The target was a transcription regulator from Paucilactobacillus suebicus, or possibly one domain of it, and the binder was a helical miniprotein of 80 residues.

Target sequence: MNKYSKEITMADQYVNDIFDELSMFISQDGIQDDEKIWAANHVDDPQLKEIIAHLSTTDIKVMVQLAWDDSYHAKQLPSLTGVSQATVSRVLTKLEKYDVAYKYRDTKNNKEVLVRLTDKGRELAVVHTKLDQALLKQAQEVMQKYSRDDLAKFVSMLHDIRQIRAK

Starting binder sequence: DDYLVERMMEIFQEYNPDQAEEYGKIFEAVMEGGDFDEEELTKLIEFLEELLEDDKLTEEQRKYVRQARLFVRYELEKQQ

In silico complex, binder last:
């Protein structure tokens, strides 16, 4: 095996290892279940516990986006969440069904649809934001052993990988 | 909890150093679920809202301030 063959083989091995790790991360069924269990254990209301069990990751992403301001124009949500307009529309209908969010018309602009969280929706968003904070704390602890330069390169690699899939 | 408190202490110190210690104590108590003076919470909410209207925040700081406002507003509503 000449030098060029060895270098190509080693690069292929690391690329394969990266995709194997990403595949295992993406396919971990237990991560989403653990997050739902954690969130359910942080509310006392049985109705809220049931709502948590029925919300998908995409549902939660839209719900949490709605918590960042008092209201949003429905047409803003696709770009803010990275989710298609069709999917946003279906998620909003589901969130209304569970009394998590509702649509209404702008009093100053009768043709524009606004979206707001209910009290239940705000409570769920608070719980899920606390989960996100706990996960960020754990990530900070896990990553302490890596240099700042290593972490910067890792972010760049993840960005590059994301562009492959998004295209 | 501890992560957001650390980030918000840095933000308070950067954008309102004179009140940073007071805001930090109030926000830490909010995150721990303690008792609060509603007037102090209202002042903190007003400051957080002013920060969000100001274009001086980085994108990352804006995310933390939005999360902080969510928690502080939620705790104020519970006391009412």
């Amino acid at each position: 095996m000449n030098k060029y063959s060895k270098e190509i083989t080693m690069a292929d091995q690391y690329v394969n290892d990266i995709f194997d790790e990403l595949s295992m991360f993406i396919s971990q069924d237990g991560i989403q279940d653990d997050e739902k269990i954690w969130a359910a254990n942080h509310v006392d209301d049985p109705q809220l516990k049931e709502i948590i069990a029925h919300l998908s990751t995409t549902d939660i992403k839209v719900m949490v986006q709605l918590a960042w301001d008092d209201s949003y124009h429905a047409k803003q949500l696709p770009s803010l969440t990275g989710v298609s307009q069709a999917t946003v529309s279906r998620v909003l209908t589901k969130l209304e069904k569970y009394d998590v969010a509702y649509k209404y018309r702008d009093t100053k602009n009768n043709k524009e649809v606004l979206v707001r969280l209910t009290d239940k929706g705000r409570e769920l968003a608070v719980v899920h934001t606390k989960l996100d904070q706990a996960l960020l704390k754990q990530a900070q602890e896990v990553m302490q052993k890596y240099s700042r330069d290593d972490l910067a390169k890792f972010v760049s690699m993840l960005h590059d990988i994301r562009q492959i899939r998004a295209k | 909890d501890d992560y957001l408190v650390e980030r918000m202490m840095e933000i308070f110190q950067e954008y309102n150093p004179d009140q940073a210690e007071e805001y930090g104590k109030i926000f830490e108590a909010v995150m721990e679920g303690g008792d609060f003076d509603e007037e102090e919470l209202t002042k903190l909410i007003e400051f957080l809202e002013e920060l969000l209207e100001d274009d001086k925040l980085t994108e990352e700081q804006r995310k933390y301030v939005r999360q902080a406002r969510l928690f502080v507003r939620y705790e104020l509503e519970k006391q009412q």

The site on the target had two adjoining parts. One was a helical face running from Arg122 to Gln140, where the nonpolar Ala125, Val126 and Leu136 lay among polar and charged side chains. The other comprised Ala67 and Trp68 in a helix, followed by Asp69 and Asp70 in a loop. All structures and outcomes described here were computed, and none was measured in an experiment.

The starting binder used its first helix against target Gln133, Leu136, Lys137 and Gln140, and its fourth against target residues 67 to 70 and 122 to 133. Each variant was made from, and compared with, the best design so far, called the incumbent.

The first variant carried Arg66→Gly and Arg73→Gln in the binder's fourth helix; predicted affinity roughly matched the incumbent's. Arg66 had rested on target Trp68, which glycine hardly reached, and glutamine gave up Arg73's salt bridge to target Asp70. However, binder Lys63 now lay against Trp68, and binder Arg69 traded its hydrogen bond to the Trp68 backbone for a salt bridge to Asp70. These neighbours may have compensated. The starting design stayed.

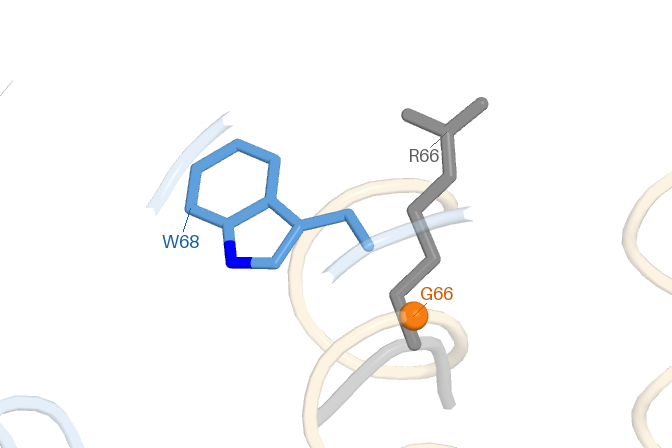
Binder Arg66→Gly beside target Trp68, with the old side chain in gray, the new one in orange and target residues in blue. The close-ups each come from a single predicted structure, whose polar contacts are dashed; the text follows the consensus of the predictions, so the two can differ.

What Leu4→Tyr in the first helix produced, in the model, was essentially unaltered binding. Both side chains leaned on target Gln133, but the backbone hydrogen bond to it disappeared, as did the salt bridge from binder Glu6 to target Lys137. Binder Phe71 picked up contact with Gln133. The larger ring brought no net advantage and was not kept.

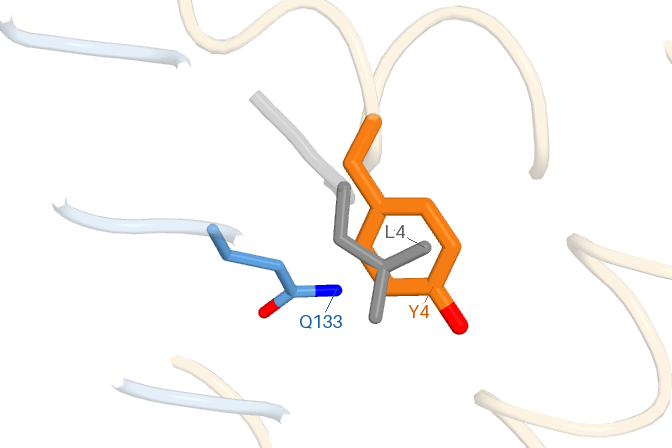
Binder Leu4→Tyr beside target Gln133.

Evaluating Leu70→Gln suggested poorer binding. Leucine, in the fourth helix, had sat against target Ala67 and Val126, which offer no side-chain partners for a polar amide. The variant could not be placed on the target with confidence, so a loss of hydrophobic packing was only a likely explanation. Leucine stayed.

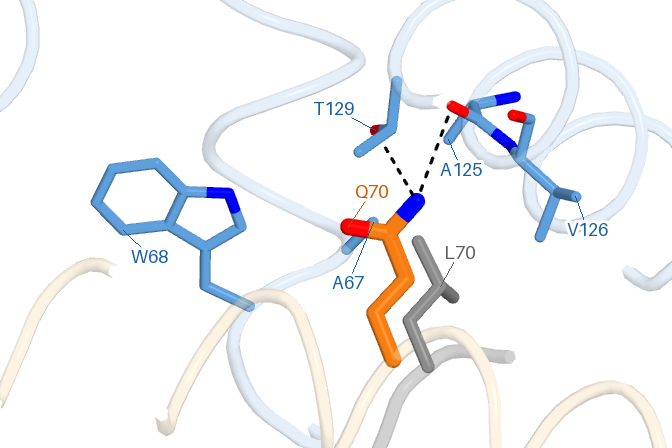
Binder Leu70→Gln among target Ala67, Trp68, Ala125, Val126 and Thr129.

There was reason to expect that Arg7→Lys with Tyr74→Leu made binding weaker. Arg7 had only grazed target Gln140, whereas Tyr74 had covered target Glu123 and Val126. Losing the broad ring was the more plausible cause, but the changes came together and the modelled complex was unreliable. Neither was retained.

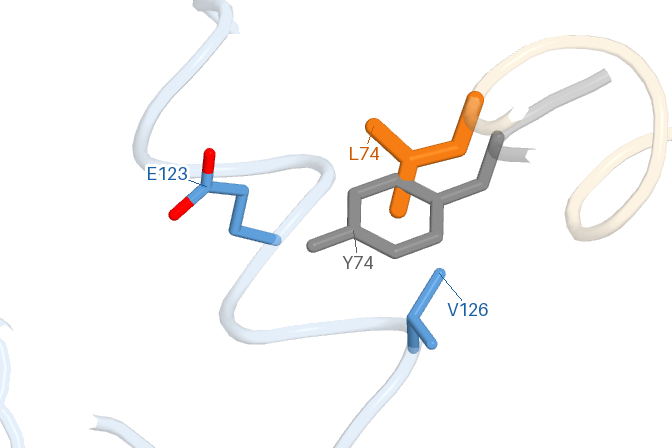
Binder Tyr74→Leu near target Glu123 and Val126.

For Leu70→Phe, predicted affinity improved over the incumbent. The ring kept leucine's contacts with target Ala67 and Val126 and also reached Trp68, Arg122 and Ala125, apparently filling a space that leucine had left partly empty. Elsewhere, binder Tyr3 met target Gln133, Tyr74 met target Arg122, and the backbone of Met31 formed a hydrogen bond with target Lys130, although binder Gln67 left target Thr129. This variant became the incumbent.

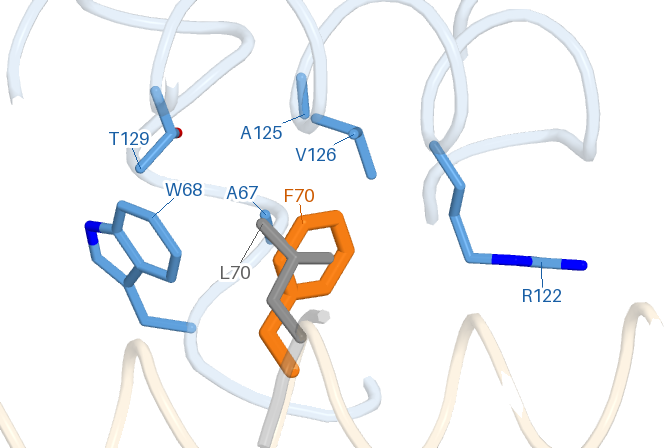
Binder Leu70→Phe among target Ala67, Trp68, Arg122, Ala125, Val126 and Thr129.

The next variant carried Phe71→Leu; computed affinity increased relative to the incumbent. Leucine held on to target Val126 and Thr129 but lost phenylalanine's contact with Lys130. Binder Glu6 gained a hydrogen bond to target Gln140, while Tyr3 and Phe70 drew away from target Gln133 and Trp68, respectively. A smaller hydrophobic side chain may have let the helices settle more comfortably, even though it touched less of the target. Leu71 was carried forward.

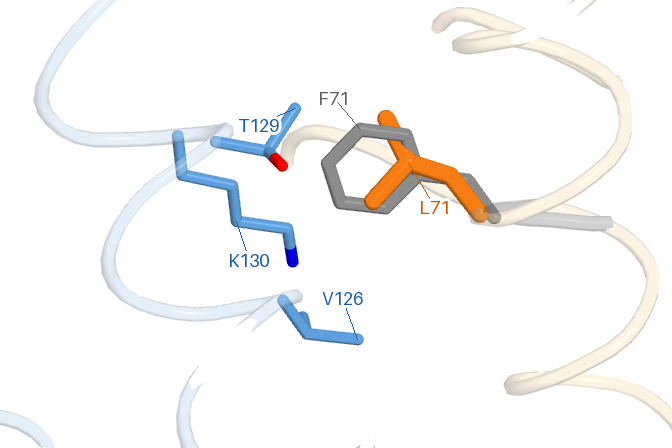
Binder Phe71→Leu beside target Val126, Thr129 and Lys130.

Together, Tyr3→Phe and Arg69→Ile produced weaker predicted binding. Phe3 still lay on target Leu136 and Lys137, exchanging Gln140 for Gln133. In the incumbent, Arg69 had both a hydrogen bond to the backbone of target Trp68 and a salt bridge to target Asp69, and isoleucine could supply neither. The links from binder Glu6 to target Gln140 and from binder Arg73 to target Asp70 also vanished, and binder Gln67 shifted from target Trp68 to Thr129. Losing arginine seemed the likelier cause, and both changes were dropped.

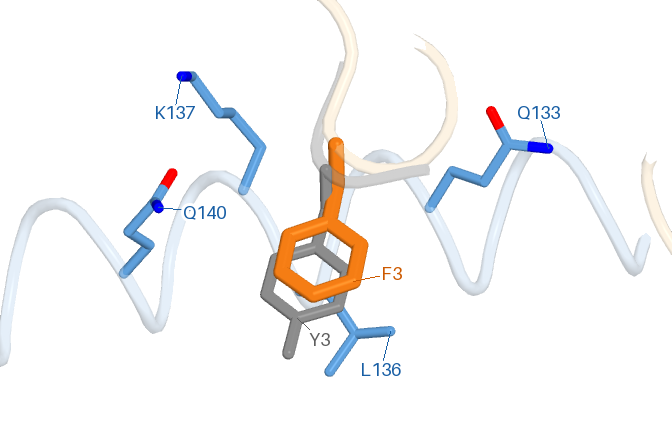
Binder Tyr3→Phe near target Gln133, Leu136, Lys137 and Gln140.

Modelling Arg69→Tyr with Glu77→Asn suggested much poorer binding. Each change removed a charge from the fourth helix: Arg69 had paired with target Asp69, and Glu77 with target Arg122. Neutral replacements cannot form such salt bridges, but no trustworthy arrangement of the complex emerged and the cost could not be divided between them. The incumbent stood.

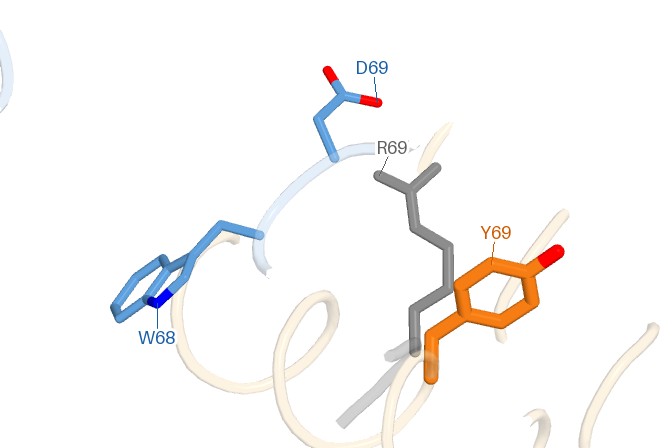
Binder Arg69→Tyr beside target Trp68 and Asp69.

Leu71→Ala was expected to make binding far weaker. Leucine had reached target Val126 and Thr129, whereas alanine's methyl group made no lasting contact. New contacts from binder Asp2 to target Lys137 and from binder Phe70 to target Trp68 did not make up the difference. Trimming this far probably left a gap in the interface, and leucine remained.

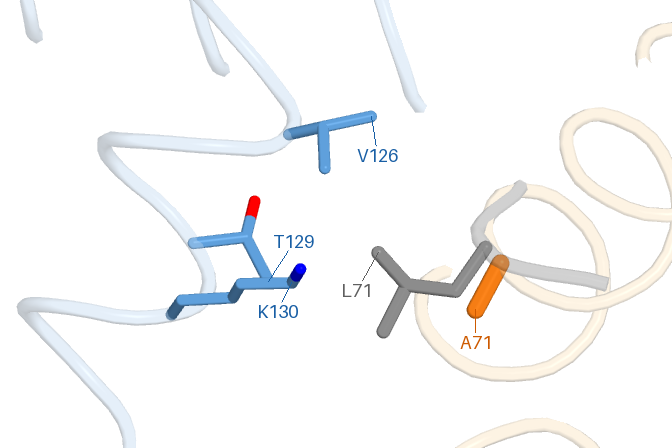
Binder Leu71→Ala near target Val126, Thr129 and Lys130.

With Arg69→Met and Tyr74→Phe, predicted affinity diminished. Phe74 covered the same target residues as tyrosine, namely Arg122, Glu123 and Val126. Methionine, long but uncharged, kept neither of arginine's links to target Trp68 and Asp69, and binder Arg73 again lost target Asp70. This pointed to position 69 without isolating it, and the pair was discarded.

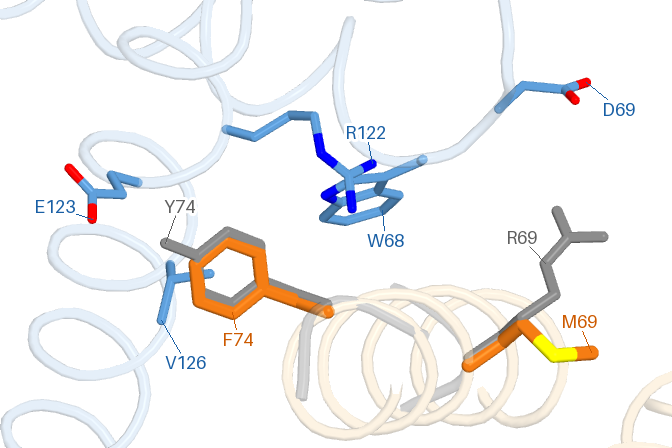
Binder Tyr74→Phe and Arg69→Met with target Trp68, Asp69, Arg122, Glu123 and Val126.

Another variant combined Glu38→Pro with Arg66→Lys; modelled affinity increased. Position 38, in the third helix, had no persistent contact with the target before or after. Arg66 had rested on target Trp68, while Lys66 formed a salt bridge to target Asp69. That charge pair could explain the gain, though proline might also have acted through the binder's own fold. Both changes entered the incumbent.

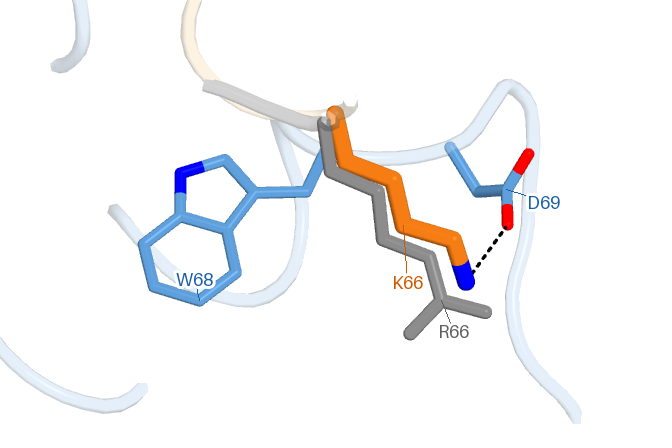
Binder Arg66→Lys beside target Trp68 and Asp69.

What Glu6→Lys and Gln67→Leu produced was much weaker predicted binding. Glu6 had paired with target Lys137 and formed a hydrogen bond to Gln140. Lysine brought a like charge near Lys137 and only brushed Gln140, and binder Tyr3 lost Lys137 too. Gln67 had lain on target Trp68 and formed a hydrogen bond to Gln133, whereas leucine touched only Thr129. Either disruption could have been costly, and neither change was kept.

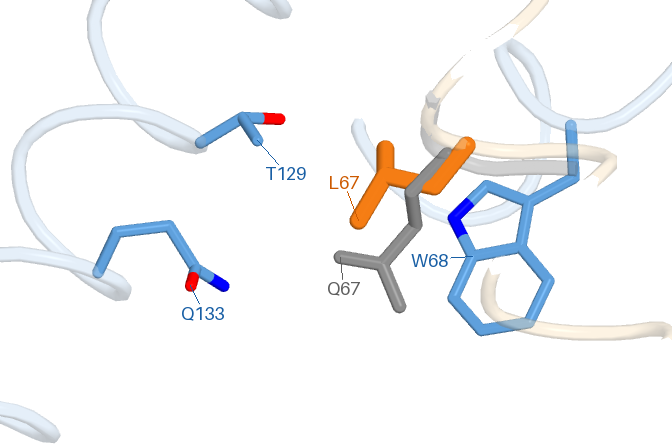
Binder Gln67→Leu near target Trp68, Thr129 and Gln133.

The computation for Phe70→Tyr suggested far poorer binding. The ring still met target Ala67, Arg122, Ala125 and Val126, and it even gained a hydrogen bond to the Arg122 backbone, so the contacts alone did not explain the fall. Perhaps the hydroxyl crowded a snug space, or cost more to strip of water than the bond repaid. Phenylalanine stayed.

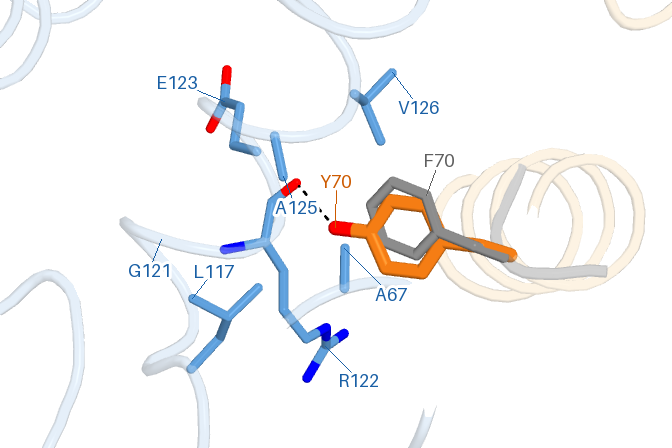
Binder Phe70→Tyr among target Ala67, Leu117, Gly121, Arg122, Ala125 and Val126.

There was reason to expect that Tyr3→Phe with Tyr74→Phe made binding neither stronger nor weaker. Phe3 kept target Leu136 and Gln140 but lost Lys137, and Phe74 kept target Arg122, Glu123 and Val126. Both hydroxyls appeared dispensable, which strengthened the suspicion that the earlier pairs containing these changes had suffered from losing binder Arg69. The incumbent kept its tyrosines.

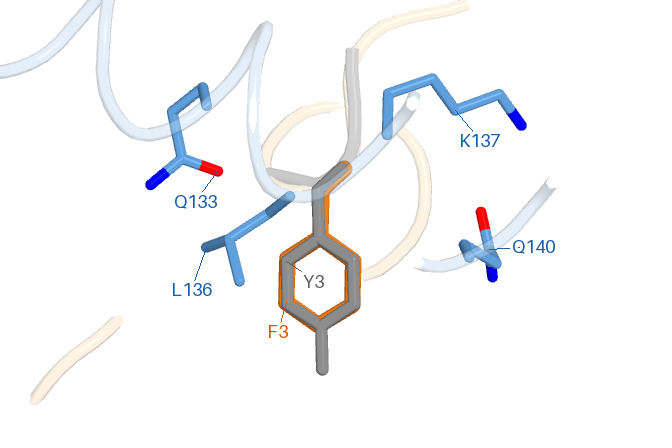
Binder Tyr3→Phe with target Gln133, Leu136, Lys137 and Gln140.

For Asp1→Ser with Gly34→Thr, both in binder loops, predicted affinity improved. Position 1 only skimmed target Lys137 in either form, and position 34 made no sustained contact. The contacts offered no explanation, and neither change could be credited alone. Both were carried forward.

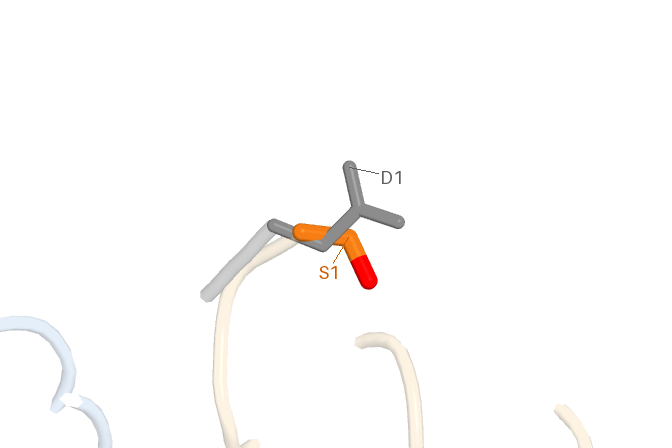
Binder Asp1→Ser, with no target residue close enough to be drawn.

A further variant carried Leu71→Thr; computed affinity decreased. The shorter, more polar threonine lost target Val126 and scarcely reached Thr129, although binder Met31 gained contact with target Lys130. Like alanine, it seemed too small to fill the space, so leucine was retained.

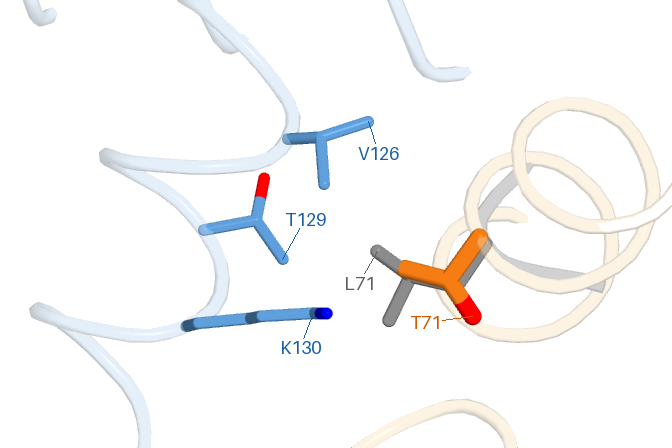
Binder Leu71→Thr beside target Val126, Thr129 and Lys130.

Tyr3→Phe and Ile11→Val, both in the first helix, left predicted binding about the same. Phe3 reproduced tyrosine's contacts with target Leu136, Lys137 and Gln140, and position 11 had no regular contact in either form. Binder Met31 slipped off target Gln133. The ring again seemed sufficient without its hydroxyl, but with no gain the incumbent stood.

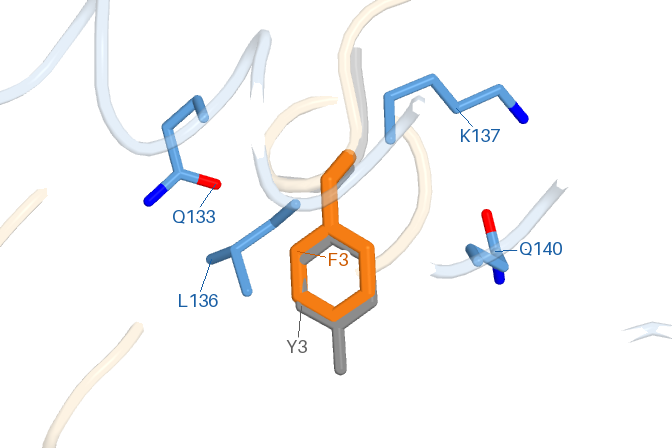
Binder Tyr3→Phe alongside target Gln133, Leu136, Lys137 and Gln140.

The best design overall therefore carried Asp1→Ser, Gly34→Thr, Glu38→Pro, Arg66→Lys, Leu70→Phe and Phe71→Leu. It was predicted to bind far better than the starting design, and its interface was modelled with confidence.

Final binder sequence: SDYLVERMMEIFQEYNPDQAEEYGKIFEAVMEGTDFDPEELTKLIEFLEELLEDDKLTEEQRKYVKQARFLVRYELEKQQ

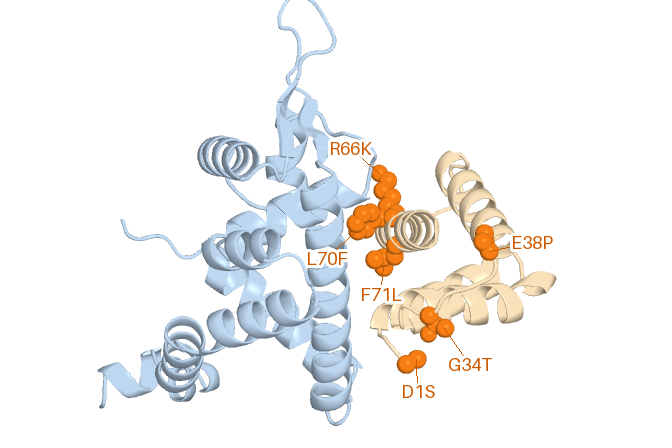
The whole final complex, with the target in pale blue, the binder in pale orange and the side chains that differ from the start as orange spheres.

Above all, the predictions favored a well-fitted hydrophobic centre around target Val126. Binder position 70 did best with phenylalanine, which outperformed leucine, while glutamine and especially tyrosine were changes to avoid. Position 71 did best with leucine, as phenylalanine appeared too bulky and alanine and threonine too small. At binder positions 3 and 74, aromatic rings with or without a hydroxyl suited the surfaces around target Leu136 and Glu123, respectively.

Around that centre, the predictions favored complementary polar groups, though this evidence came from paired changes. Binder Lys66 and Arg69 faced target Asp69, and every variant lacking Arg69 fared worse, whereas binder Arg73 appeared more dispensable. Binder Glu6 and Glu77 answered target Lys137 and Arg122, and binder Gln67 offered a hydrogen bond to target Gln133. The favored binder kept these partnerships, avoiding a neutral residue at position 69 and a positive charge opposite target Lys137.